User: Here is a 94-residue minibinder and its target, a gammaproteobacterial caffeoyl-CoA O-methyltransferase.

Target: MTQYLVEEAIEDYAFIHTGEEPPLLQELIDKTNENMGWPQKLSGRLVGRTLKLLSAIHQPKNALEIGMFTGYSALSIAEGMPDDGRLICCETNPRAIEFAQGFYDRSEHGHKIEVIFGRALETIEKLDIELDFTFIDADKRNYLNYYNRVKEMTRTGGLIILDNVLWSGKVVQPESDIDDILVETNRVIAQDPDMENVFLTVRDGLNVVRKIR

Starting binder: MKKVIVDMFVKRKDGKEEELVYTVEVEEDEITKKVLTRLAQEFAEEAEDKLDKYIDKYPDQFNSVEIYFKDEDGETLAELYVYEGSPPFFQFVN

How does it sit?

Reply: Every structure and outcome here is computed rather than measured. Residues belong to the binder unless marked as the target's. The first helix lies against target G37 and W38. The fourth strand runs along target T92 to R95, the fifth meets target M36, W38 and F69, and the acidic loop residues D60 and E84 pair with target R119.

User: Y83 rests on target T92, N93 and P94, while E84 forms a salt bridge with target R119. Does Y83W with E84Q gain or lose affinity?

Reply: It is predicted to lose a great deal. No reliable binding pose emerges, so neither change can be singled out. The start remains the running best.

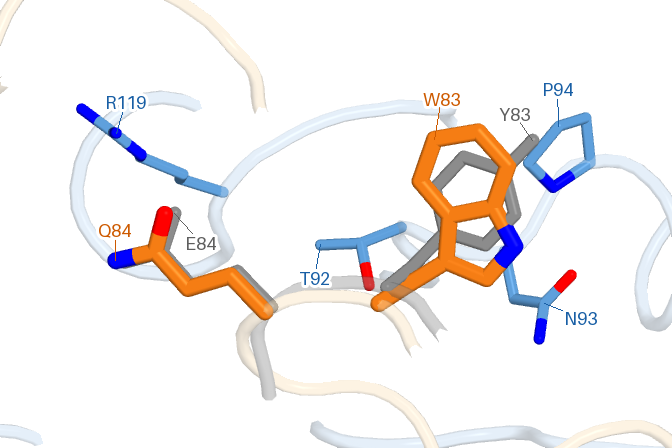
Y83W and E84Q overlaid on the earlier pose near target T92, N93, P94 and R119, with old side chains gray, new ones orange and target residues blue. The close-ups each come from a single predicted structure, whose polar contacts are dashed; the text counts only contacts that most of the models share.

User: Q41 lies against target W38. Is Q41N, paired with E84Q at the salt bridge, neutral for binding?

Reply: No, it is predicted to be detrimental. N41 still reaches target W38, and Q84 keeps a backbone hydrogen bond to target T92. The salt bridge disappears with the negative charge, which is the likelier cause.

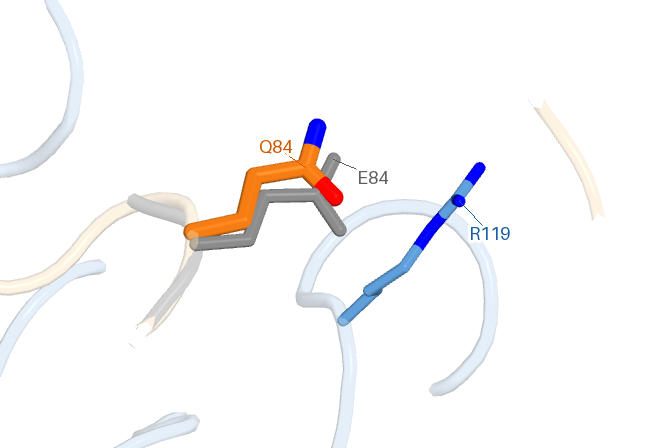
E84Q beside target R119.

User: What happens with Q41L, P87S, F90N and F92Q? Q41 meets target W38, P87 target K41 and F69, and F90 target M36 and W38; F92 grazes target E34 and N35.

Reply: Predicted affinity falls sharply, and the binder has no dependable pose. Making three nonpolar positions polar may strip away too much hydrophobic contact.

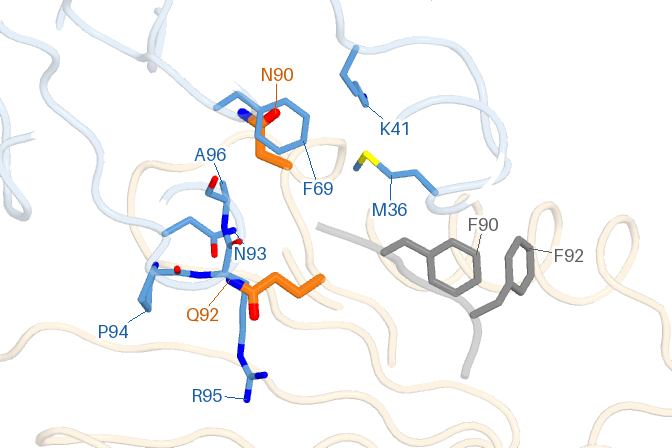
F90N and F92Q overlaid on the earlier pose, with target residues including M36, K41 and F69.

User: Does F90V alone, shrinking the side chain against target M36 and W38, gain or lose affinity?

Reply: Neither; predicted affinity is about unchanged, and the start stays. Valine keeps both contacts and adds a backbone hydrogen bond to target N35, while A40 loses contact with target W38. An aromatic ring seems unnecessary here.

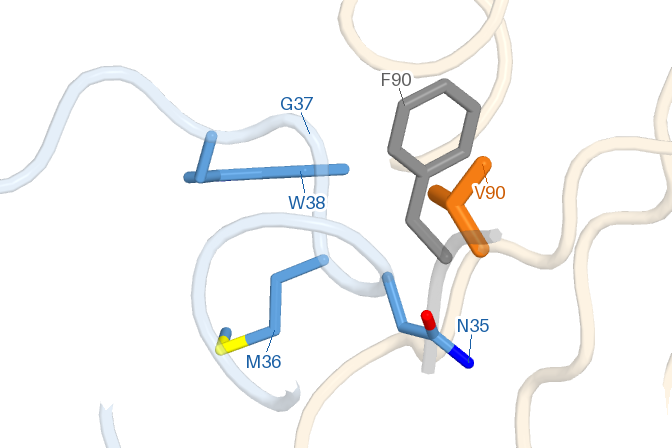
F90V beside target N35, M36, G37 and W38.

User: Is Y83W by itself, over target T92, N93 and P94, neutral?

Reply: No, it is predicted to be very detrimental. No trustworthy pose appears, suggesting that the larger ring fits poorly in these surroundings.

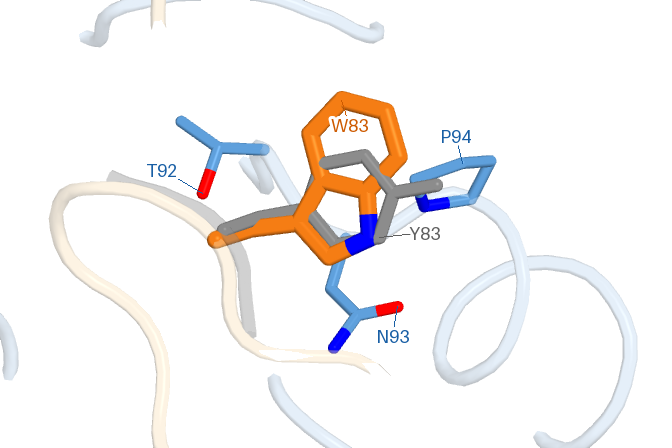
Y83W with target T92, N93 and P94.

User: P87 sits on target K41 and F69, and F92 brushes target E34 and N35. What happens with P87V and F92L?

Reply: Predicted affinity falls. L92 gains a backbone hydrogen bond to target N35, and E79 pairs with target R95. However, V87 leaves target F69, and F89 shifts from target T70 and F99 toward M36. Proline may shape the loop that positions F89.

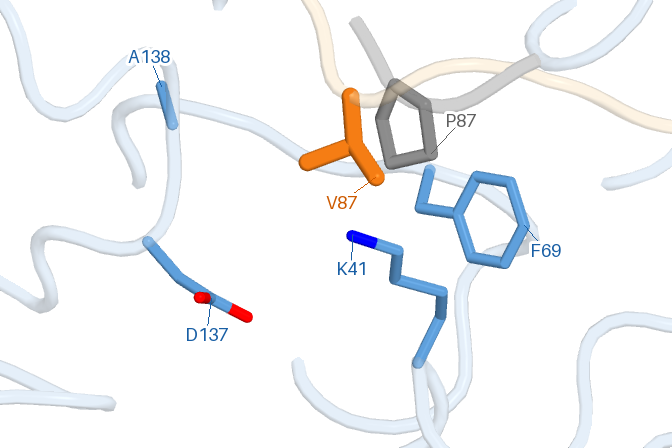
P87V with target K41, F69, D137 and A138.

User: Do Q41D, E66D, Y83F and F90L together gain or lose affinity? Q41 and F90 touch target W38, Y83 covers target T92 to P94, and E66 has no stable partner.

Reply: They lose affinity in the prediction. F83 preserves tyrosine's contacts, but D41 only grazes target W38, L90 leaves target M36, and F89 again slips off target T70 and F99. Looser hydrophobic packing is a plausible cause.

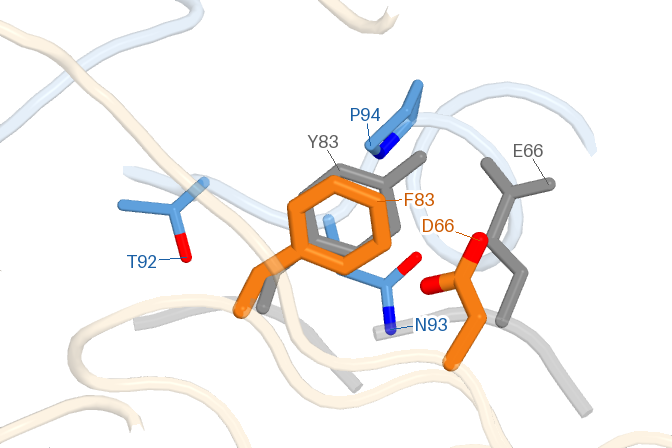
Y83F and E66D, with target T92, N93 and P94.

User: Is the set T37S, F62L, Y83W and G85A neutral? T37 touches target G37, F62 has no lasting contact, Y83 covers target T92 to P94, and G85 skims target T92, A138 and D139.

Reply: No, it is predicted to be beneficial and becomes the running best. S37 keeps its contact, L62 meets target T92 and F117, W83 extends to target F117, and A85 settles against target D139. Since Y83W alone does badly, a companion change apparently accommodates it. Perhaps the smaller L62 makes room, but no design isolates that.

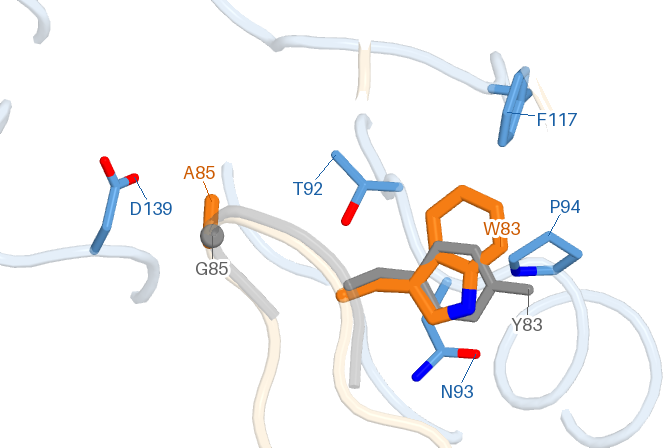
Y83W and G85A with target T92, N93, P94, F117 and D139.

User: In that design, the backbones of P59 and Q61 hydrogen-bond to target R119, F90 lies on target M36 and W38, and F92 grazes target E34 and N35. What happens with P59A, Q61L, F90L and F92I?

Reply: Predicted affinity falls steeply. The backbone bonds survive and L90 keeps both partners, but I92 makes no stable contact and W83 loses target F117. Those small shifts hardly explain so large a drop.

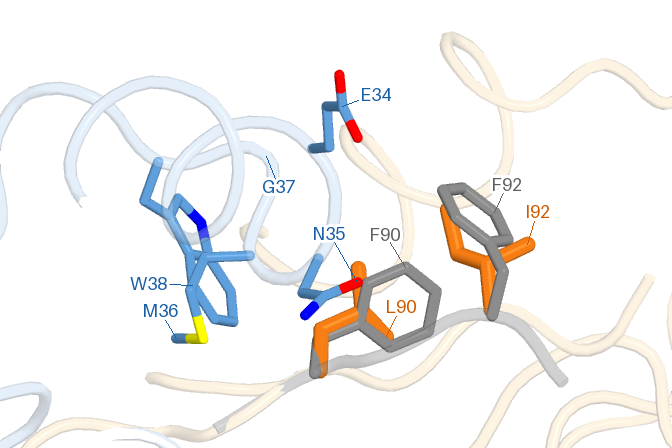
F90L and F92I beside target E34 through W38.

User: S37 touches target G37. Does S37V gain or lose affinity?

Reply: It loses predicted affinity. Valine makes the same contact, so the cause is unclear. Serine and threonine both offer a hydroxyl, which may suit the exposed backbone of a glycine.

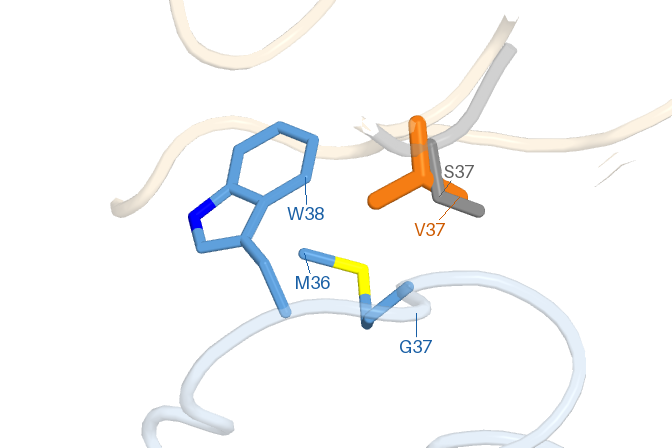
S37V beside target M36, G37 and W38.

User: D49 has no stable target contact, and F90 rests on target M36 and W38. Are D49E and F90L together neutral?

Reply: No, they are predicted to be beneficial, and both join the running best. L90 keeps the same partners, E49 still has none, and Y81 gains a backbone hydrogen bond to target N93. Leucine may let the strands settle closer, or glutamate may steady the helix. F90L also appears in losing designs, so it cannot take sole credit.

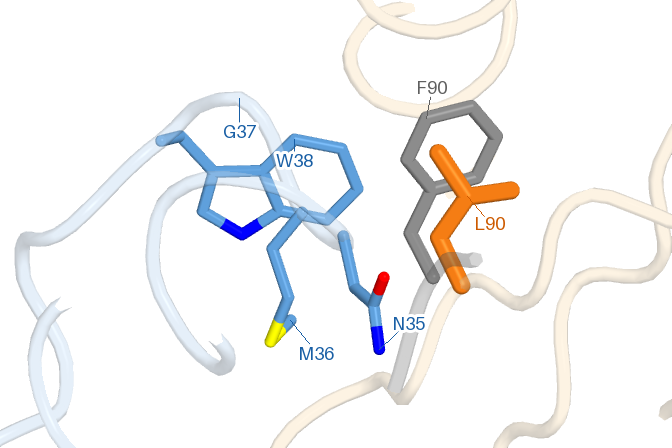
F90L beside target N35, M36, G37 and W38.

User: A40, P88 and L90 all touch target W38, and Y58 grazes target R119. What happens with A40L, Y58F, P88S and L90V?

Reply: Predicted affinity falls heavily, with no credible pose. Valine at 90 is tolerated in the starting design, so crowding by L40 or the loss of P88's ring seems more likely responsible.

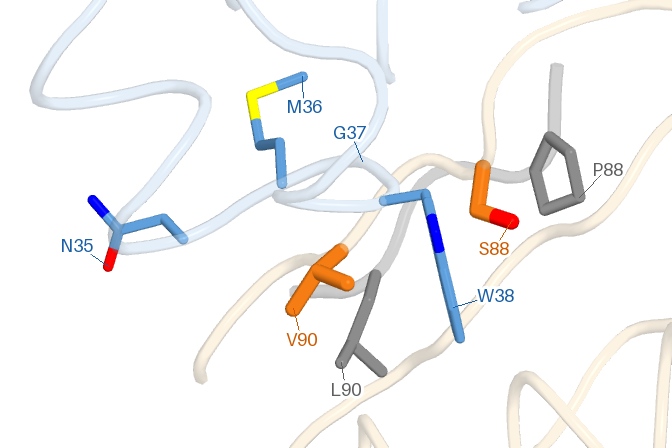
L90V and P88S overlaid on the earlier pose near target N35 through W38.

User: E84 bonds to target T92 through its backbone and pairs with target R119. Does E84Q alone gain or lose affinity?

Reply: The predicted loss is large. The backbone bond remains, but the salt bridge goes. Glutamine is nearly the same size as glutamate, which points to charge as what matters.

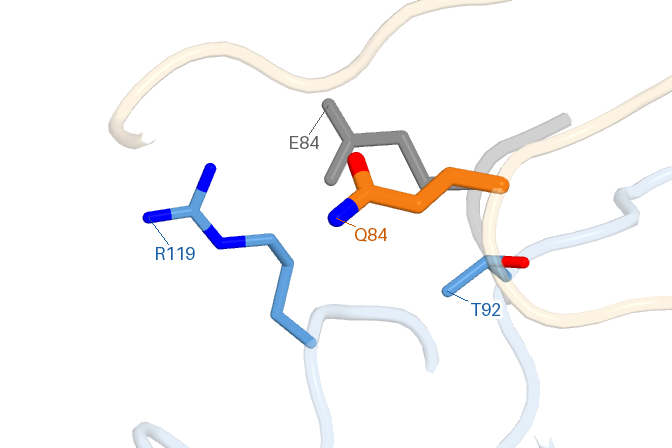
E84Q with target T92 and R119.

User: Are S37I, Q41N, W83Y and P87G neutral together? S37 now skims target G37 and W38, Q41 touches target W38, W83 spans target T92 to P94 and F117, and P87 meets target K41 and F69.

Reply: No, they are predicted to be detrimental. Y83 no longer reaches target F117, G87 trades its packing for a backbone hydrogen bond to target N93, and Y81 loses its own bond there. The reduced nonpolar contact probably contributes.

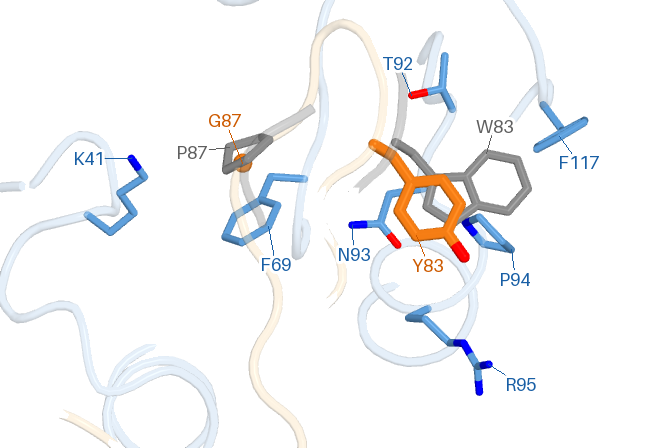
W83Y and P87G with target residues including K41, F69, P94 and F117.

User: What happens with E17Q and P87G? E17 has no stable partner, while P87 leans on target K41 and F69.

Reply: Predicted affinity falls. G87 again bonds to target N93, and D52 pairs with target R141, but proline's packing is gone. With Q17 still out of contact, the flexible glycine is the likelier cause.

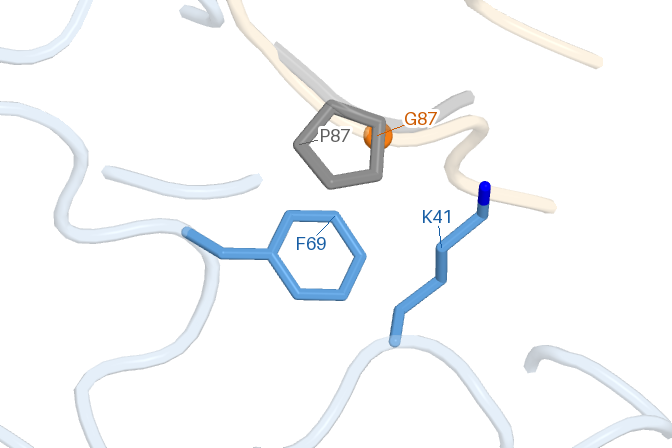
P87G with target K41 and F69.

User: Y81 bonds to target N93 through its backbone, and both rests on and hydrogen-bonds to target R95. Does Y81S gain or lose affinity?

Reply: It gains predicted affinity and becomes the running best. Serine keeps the backbone bond, adds another hydrogen bond to target N93 and still touches target R95. That arginine now forms salt bridges with E66 and E79 and a hydrogen bond with Y68. Removing the bulky ring probably opens the way for these partners.

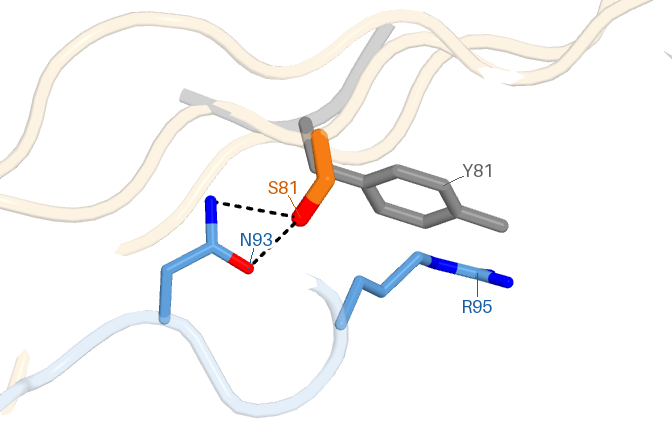
Y81S with target N93 and R95.

User: E84 pairs with target R119, and P87 rests on target F69. Are E84Y and P87I together neutral?

Reply: No, they are predicted to be strongly detrimental. Both new side chains touch the same partners, but tyrosine cannot form the salt bridge, which is probably the main cost. Y68 also loses its bond to target R95.

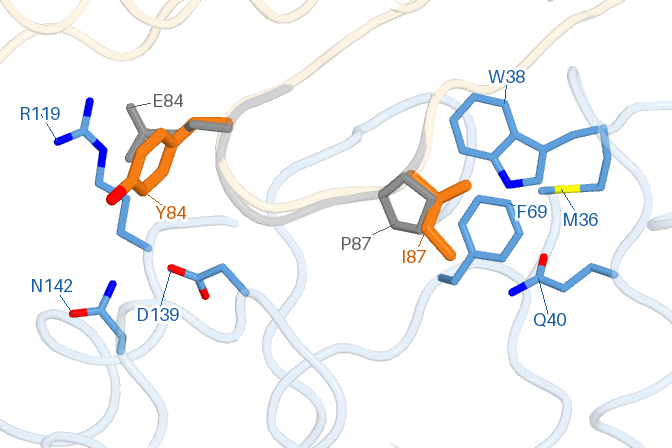
E84Y and P87I with target residues including W38, F69 and R119.

User: Which design is best overall?

Reply: The one carrying T37S, D49E, F62L, Y81S, Y83W, G85A and F90L. It has a confidently modelled interface and is predicted to bind far better than the start.

Final binder: MKKVIVDMFVKRKDGKEEELVYTVEVEEDEITKKVLSRLAQEFAEEAEEKLDKYIDKYPDQLNSVEIYFKDEDGETLAELSVWEASPPFLQFVN

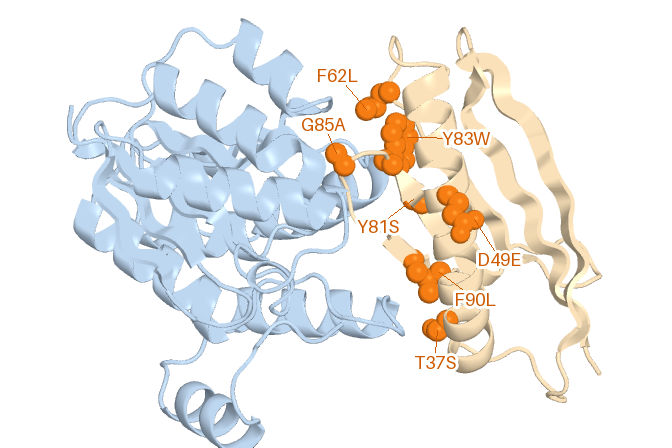
The final complex, with the target pale blue, the binder pale orange and side chains that differ from the start as orange spheres.

User: What does this target want from a binder?

Reply: The predictions favor acidic partners for two target arginines: E84 for R119, and E66 and E79 for R95, with a small serine at 81 apparently leaving them room.

They also favor nonpolar packing: W83 and L62 against target T92 and F117, P87 on target F69, and F89 among target F69, T70, R95, A96 and F99. Target W38 suits A40, Q41 and a hydrophobic residue at 90 that need not be aromatic, while position 37 prefers serine to valine.

The predictions argue against neutralizing E84 or introducing W83 without its accompanying changes. Replacing P87 also looks risky: every design that does so fares worse, though always with other changes alongside.